# Shaping a nanobody against the sulfurtransferase TusC

The site considered here on TusC, a sulfurtransferase from Candidatus Cloacimonadota, mixes hydrophobic side chains, exposed backbone and charges of both signs. A binder must cover the nonpolar surface while offering partners to the polar groups it takes away from water.

Target sequence: MAKTLFLISQSPNRAENLTTVLKLISSDDAVCFIQDGVYFANENFVPENLSSAISDIQGMGIPFYFLEPDLKARNITCDKEKVDYDGLLDLIEKYDNVFH

Starting nanobody sequence: QVQLVETGGGLVQAGGSLRLSCVASGGTSSIQWMGWFRQAPGKERDFVAGIETGSGSTYYQDSVKGRFTISRDNAKNTVYLQMNSLKPEDTAVYYCKANVWGGYSPNVLDNVWGRGTLVTVSS

Predicted structure:
Amino acid sequence: MAKTLFLISQSPNRAENLTTVLKLISSDDAVCFIQDGVYFANENFVPENLSSAISDIQGMGIPFYFLEPDLKARNITCDKEKVDYDGLLDLIEKYDNVFH
Amino acid sequence: QVQLVETGGGLVQAGGSLRLSCVASGGTSSIQWMGWFRQAPGKERDFVAGIETGSGSTYYQDSVKGRFTISRDNAKNTVYLQMNSLKPEDTAVYYCKANVWGGYSPNVLDNVWGRGTLVTVSS
């Protein structure tokens, strides 16, 4: 089964298709939030339907990451898994496909 | 390198109970999440239950809520799946999965799978 890395770059208030994208995720996939997508790290910025959908996917053991340079640029505190640029490159290498 | 070994599968009558165990062994890896999936013949692998090692939060597929309980022994890197009120529909190979640090890359989590244990529920 092909492993897909999903890159989410739109902020919560602009991510209208995210619930549809999340339906495509399988047990070997992963998600990385980059650019404005890092606003998903703060629950106060996330609409309830998206927060619930993300929580369900995370609870099924799908790794979720936040790109640390983008968090710092936006002054977002994140206690969830973070990757630097080297970590993002490792993710891109590890997975068979990238969905952006 | 983390390895997962499942035990506790077998044949049981409907309404019965089984307890699955998954023992994680190997390197100095930090486990972030452990859980169970199952695959019935001709079906895709489905999520059953999971536990976050940090928070202890648990998650269940709707069809098993109230019947199955996941728990973890922190000291032994072991998770258990207590399966009660078993139904023939629960017949499947049950796989343990762990998300771990210290695999191929120190920067990202590895997904580690066990070999599976067969659960057969007869009517």

Residues are numbered sequentially along each chain, without an antibody numbering scheme. All structures and binding changes here are computed predictions, not measurements.

The nanobody's CDR1 and CDR2 loops meet the target around Gly59, and its framework rests on the target's Ser27, Asp28 and Met60. CDR3 reaches across the target's Tyr65 strand to the helix bearing Asp90, Leu91 and Lys94. Substitutions are always in the nanobody, and each candidate is compared with the baseline, the best design so far.

## The charged rim and the backbone near Gly61

The first candidate, Asp110Arg in CDR3, is predicted to bind more weakly. Asp110 forms a salt bridge with the target's Lys94, whereas arginine, itself positive, scarcely reaches that lysine. The binder's Ser105 and Asn107 also lose contacts with the target's Asp90. Reversing the charge probably loosens this stretch of the loop.

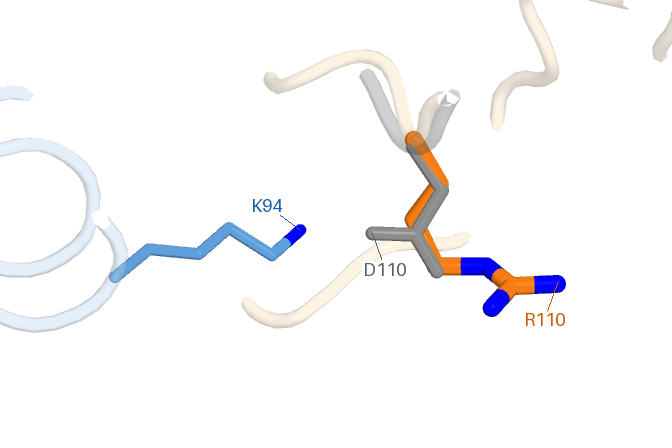
Asp110Arg beside the target's Lys94, with the old side chain in gray, the new one in orange and target residues in blue. Dashes in these pictures mark polar contacts in a single prediction; the text counts only contacts that most of the models share.

Asn99Glu/Tyr104His, also in CDR3, is strongly disfavored by the calculation. Asn99 hydrogen-bonds to the backbone of the target's Gly61, while Tyr104 only grazes the target's Glu93. The candidate has no reliable placement on the target. A carboxylate may be unwelcome near that backbone, but the two substitutions cannot be separated.

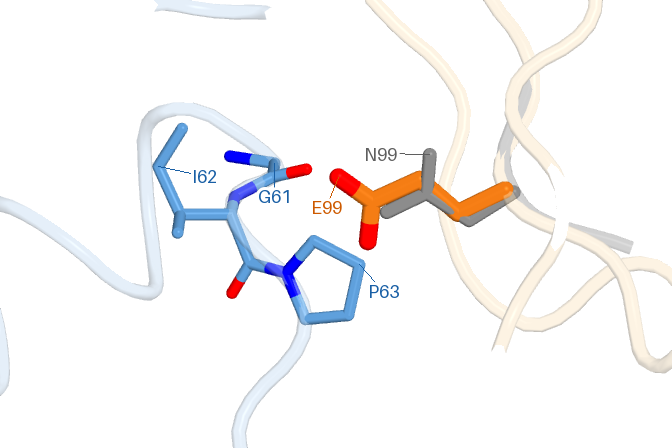
Asn99Glu near the target's Gly61, Ile62 and Pro63, with the candidate laid onto the baseline pose.

Gly50Asn in CDR2 gives a poorer predicted binder. Glycine hardly meets the target, and asparagine adds a hydrogen bond to the target's Gly59 backbone. However, the binder's Trp33 loses its own bond to that backbone and its packing on Met60 and Gly61. The added side chain appears to displace a more useful neighbor.

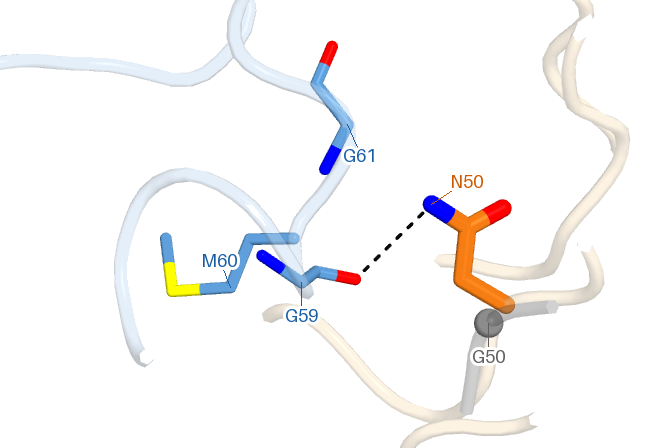
Gly50Asn beside the target's Gly59, Met60 and Gly61.

## The helix bearing Asp90 and Lys94

For Tyr59Thr/Val108His, the predicted effect is negative. Threonine in CDR2 still packs on the target's Gly59, as tyrosine does. Histidine in CDR3 trades valine's packing on the target's Leu91 for a backbone hydrogen bond to Lys94, and the binder's Ser105 lets go of Asp90. Lost hydrophobic contact is a plausible cause, though threonine may contribute.

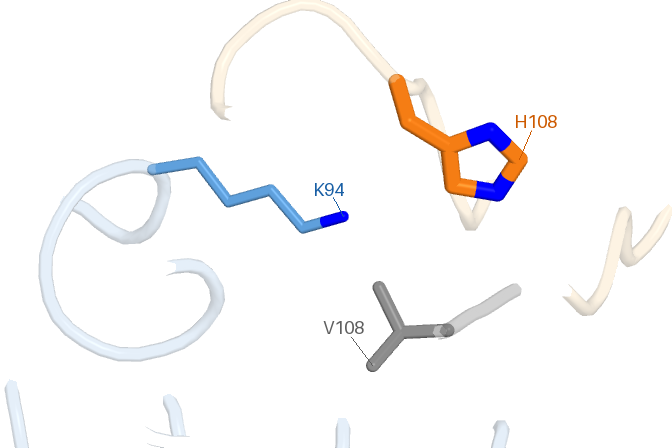
Val108His near the target's Lys94, with the baseline binder laid onto the new pose.

Trp33Gln/Asn107Lys is predicted to bind far worse. In the baseline, Trp33 of CDR1 covers the target's Gly59, Met60 and Gly61, while Asn107 packs on the target's Gly87 and hydrogen-bonds to Asp90. No dependable pose emerges for the candidate. Removing the broad aromatic ring could be costly, but lysine's share is unknown.

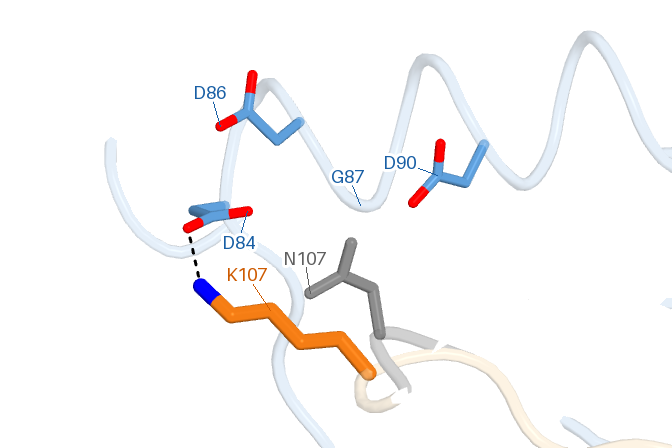
Asn107Lys near the target's Asp84, Asp86, Gly87 and Asp90.

Asn107Ser alone leaves predicted binding about the same, and the baseline stands. The shorter serine gives up the bond to the target's Asp90 and only brushes Tyr65, Val83 and Gly87, while the binder's Tyr104 comes to pack on Asp90. The asparagine's bond therefore seems replaceable.

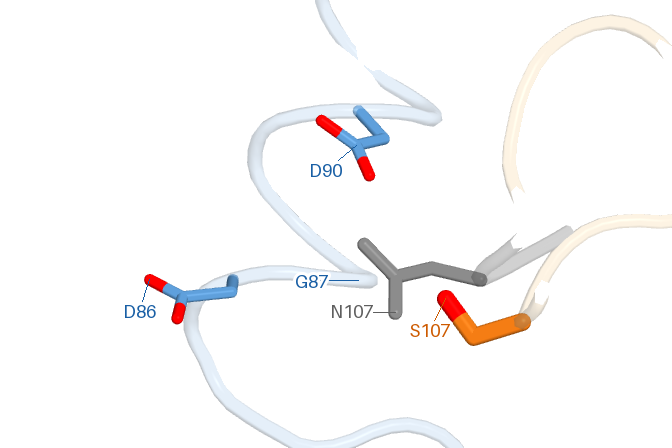
Asn107Ser near the target's Asp86, Gly87 and Asp90.

## CDR3 across Pro63 and Tyr65

Leu109Val is predicted to bind more weakly. Leucine packs on the target's Pro63 and Tyr65, and its backbone hydrogen-bonds to Tyr65 and Lys94. Valine keeps no consistent contact, and the binder's Asn107 loses its hold on the helix. Although still hydrophobic, a shorter side chain branched close to the backbone may be unable to seat the loop.

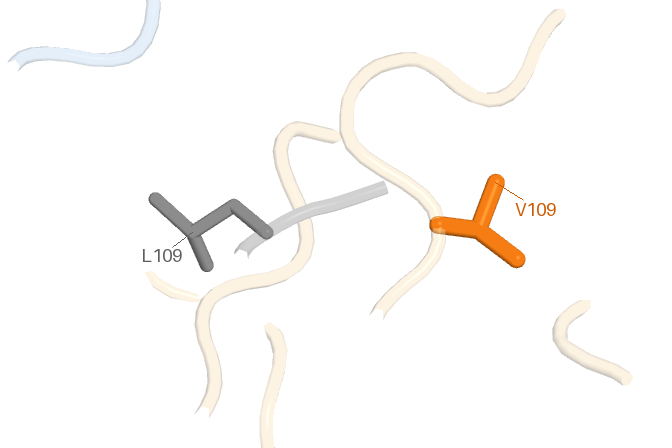
Leu109Val, with the baseline binder laid onto the new pose and no target residue near enough to draw.

The calculation disfavors Val108Ile/Leu109Gly. Isoleucine extends valine's contact with the target's Leu91 to Gly87 and Asp90. Glycine retains the backbone bond to the target's Lys94, but loses leucine's packing and the bond to Tyr65. Small gains elsewhere apparently cannot compensate for the missing side chain.

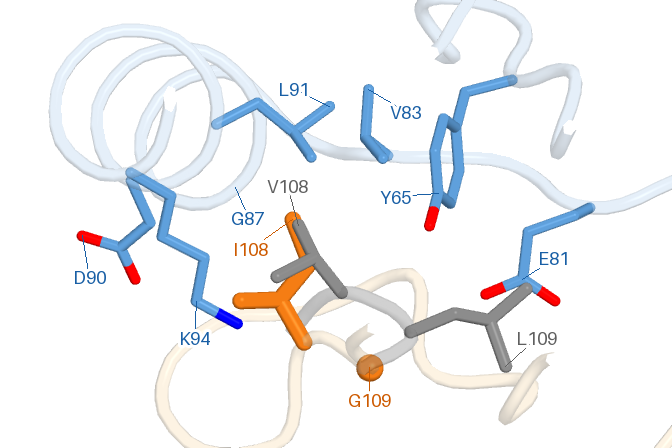
Val108Ile/Leu109Gly among the target's Tyr65, Glu81, Val83, Gly87, Asp90, Leu91 and Lys94.

Val108Ile by itself is predicted to bind more tightly and becomes the baseline. Where valine packs on the target's Leu91, isoleucine also reaches Tyr65 and Asp90, probably filling more of the space between strand and helix. This result points to Leu109Gly as the liability in the preceding pair.

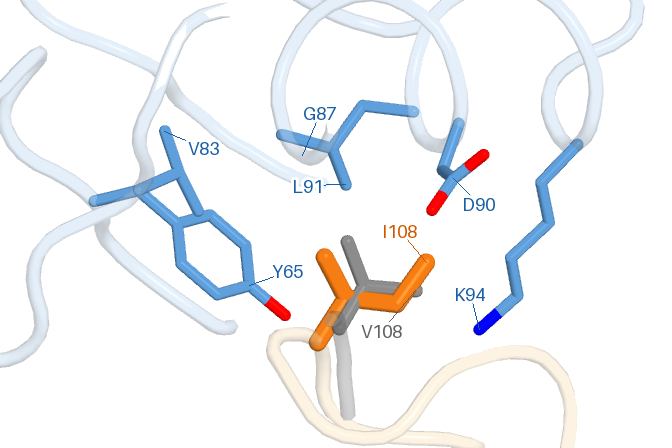
Val108Ile among the target's Tyr65, Val83, Gly87, Asp90, Leu91 and Lys94.

## The Gly59 patch and the contacts along CDR3

Trp33Tyr has an essentially neutral predicted effect and is not carried forward. Like tryptophan, tyrosine hydrogen-bonds to the target's Gly59 backbone and lies against Met60 and Gly61. A few contacts appear elsewhere without changing the outcome. Either aromatic ring, each bearing a hydrogen-bond donor, seems to suit this patch.

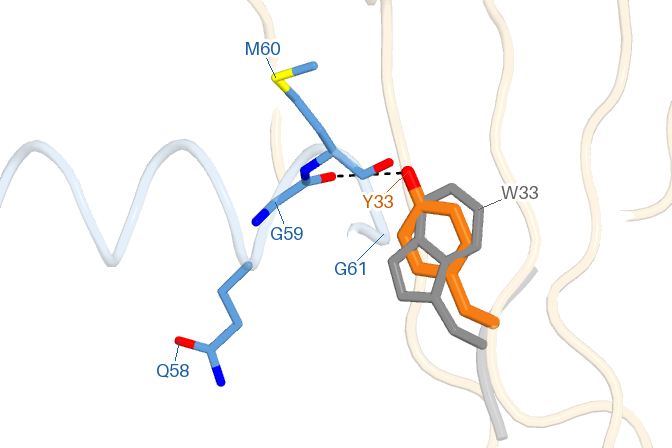
Trp33Tyr against the target's Gln58, Gly59, Met60 and Gly61.

Asn99Val/Leu109Glu is predicted to bind about as well as the baseline, which remains in place. The pose shifts, however. Valine gives up asparagine's bond to the target's Gly61 and lies loosely by Ala73 and Arg74. Glutamate leaves leucine's site at the target's Pro63, packs on Gln35 and forms a salt bridge with Arg74, close to the like-charged Asp70. The tie thus says little about how either residue fits the original site.

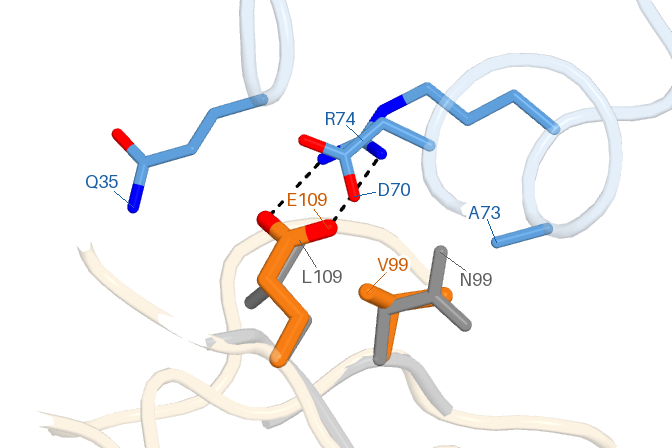
Leu109Glu/Asn99Val near the target's Gln35, Asp70, Ala73 and Arg74, with the baseline binder laid onto the new pose.

Asp110Gly is a poorer predicted binder. The salt bridge to the target's Lys94 disappears, glycine makes only faint contact with Tyr65 and Tyr95, and the binder's Leu109 slips off Pro63. Since removing the charge and reversing it are both disfavored, the carboxylate itself probably helps.

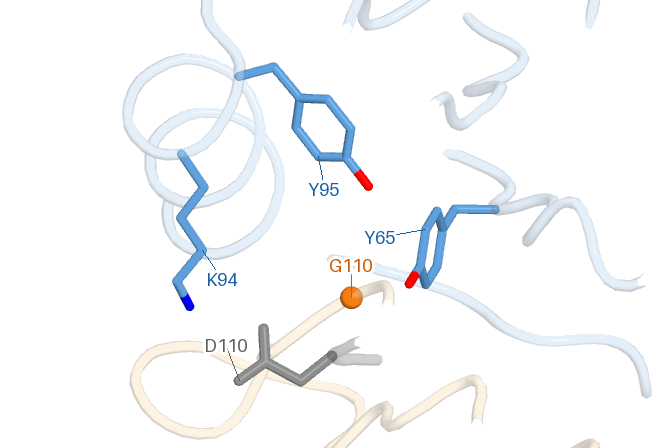
Asp110Gly near the target's Tyr65, Lys94 and Tyr95.

Lys97Gln/Asn107Tyr is predicted to bind worse. Lys97 in CDR3 hydrogen-bonds to the target's backbone at Ser27 and Gly61, and glutamine keeps only the Gly61 bond. Tyrosine packs on the target's Asp86 and Gly87, replacing an asparagine only loosely engaged in this baseline. Despite gains elsewhere, the binder's Trp33 and Ile108 lose contacts, and either substitution could be responsible.

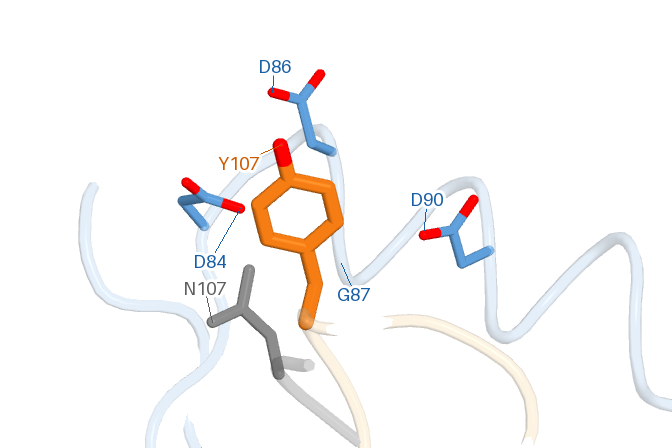
Asn107Tyr near the target's Asp84, Asp86, Gly87 and Asp90.

The predicted effect of Asn99Asp/Asp110Trp is strongly negative, and the candidate finds no trustworthy pose. Aspartate lacks the amide donor that asparagine can offer the target's Gly61 backbone, and tryptophan cannot form a salt bridge with the target's Lys94. Both changes may contribute.

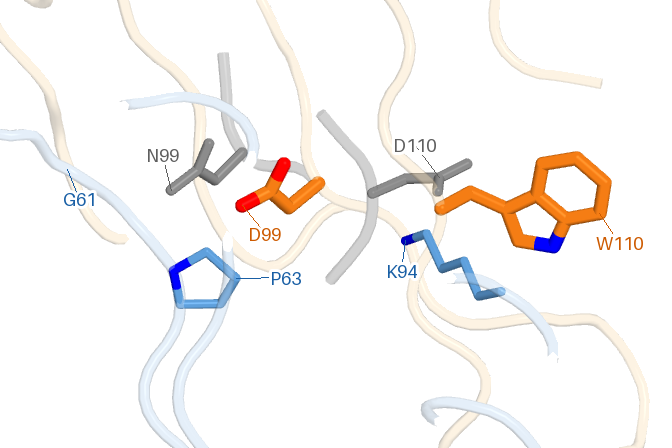
Asn99Asp/Asp110Trp near the target's Gly61, Pro63 and Lys94.

Lys97Thr/Asn99Asp is also predicted to bind much more weakly, with no settled placement. The pair alters both side chains that bond to the target's Gly61 backbone, and threonine is probably too short to span to Ser27. Every candidate with an acid at binder position 99 is strongly disfavored, which suggests a cost for burying negative charge there, although each carries another substitution.

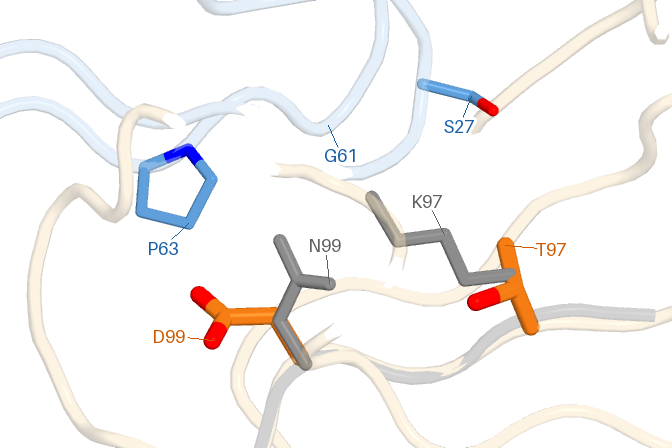
Asn99Asp/Lys97Thr near the target's Ser27, Gly61 and Pro63, with the candidate laid onto the baseline pose.

## The nonpolar surface around Tyr65

Ile108Leu is disfavored by the calculation. Both isomers pack on the target's Tyr65, Asp90 and Leu91, so the contacts do not explain the difference. The position of the side-chain branch may affect the fit.

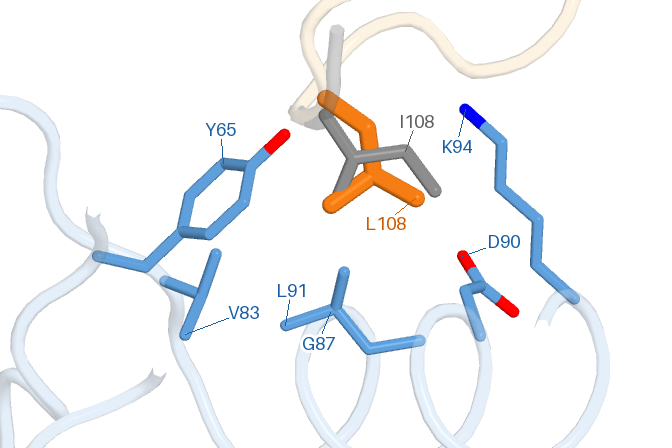
Ile108Leu among the target's Tyr65, Val83, Gly87, Asp90, Leu91 and Lys94.

Asn99Leu/Leu109Tyr is a better predicted binder and becomes the baseline. Leu99 exchanges asparagine's bond to the target's Gly61 for packing on Pro63. Tyr109 preserves leucine's Pro63 contact and backbone bonds to the target's Tyr65 and Lys94, while adding packing on Tyr65 and Glu81 and a hydrogen bond to Glu81. Together they plausibly cover the nonpolar surface more fully and satisfy a carboxylate at its edge, but neither can be credited alone.

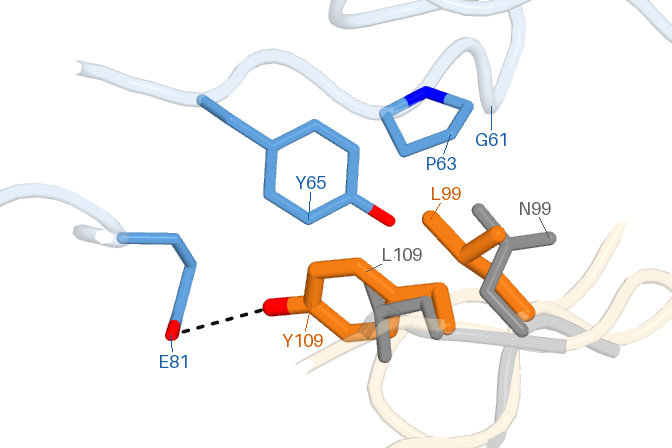
Leu109Tyr/Asn99Leu against the target's Gly61, Pro63, Tyr65 and Glu81.

## What TusC asks of a binder

The best design carries Asn99Leu/Val108Ile/Leu109Tyr. It has a confidently modelled interface and is predicted to bind far better than the starting nanobody.

Final nanobody sequence: QVQLVETGGGLVQAGGSLRLSCVASGGTSSIQWMGWFRQAPGKERDFVAGIETGSGSTYYQDSVKGRFTISRDNAKNTVYLQMNSLKPEDTAVYYCKALVWGGYSPNIYDNVWGRGTLVTVSS

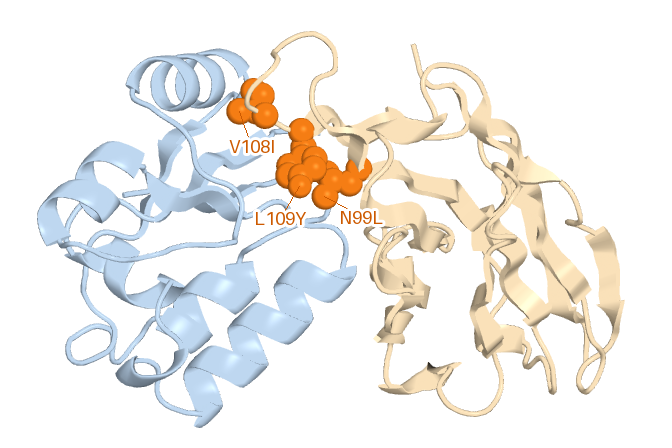
The final complex, with the target in pale blue, the binder in pale orange and side chains that differ from the start as orange spheres.

The predictions favor a hydrophobic CDR3 surface over the target's Pro63, Tyr65 and Leu91. Binder position 108 does best with isoleucine, ahead of valine and leucine. Position 109 favors a large side chain, with tyrosine the best seen when paired with leucine at 99.

Around this center, the predictions favor the binder's Asp110 opposite the target's Lys94, and an aromatic hydrogen-bond donor at binder position 33 over the target's Gly59 to Gly61. The binder's Lys97 is worth keeping for its backbone bonds, though it is never varied alone, while position 107 accepts asparagine or serine. The framework's Phe37, Phe47 and Trp113 also contact the target but are untested.

The calculations argue against shortening binder residue 109, removing the acid at 110, crowding residue 33 from position 50 and, less certainly, placing an acid at 99.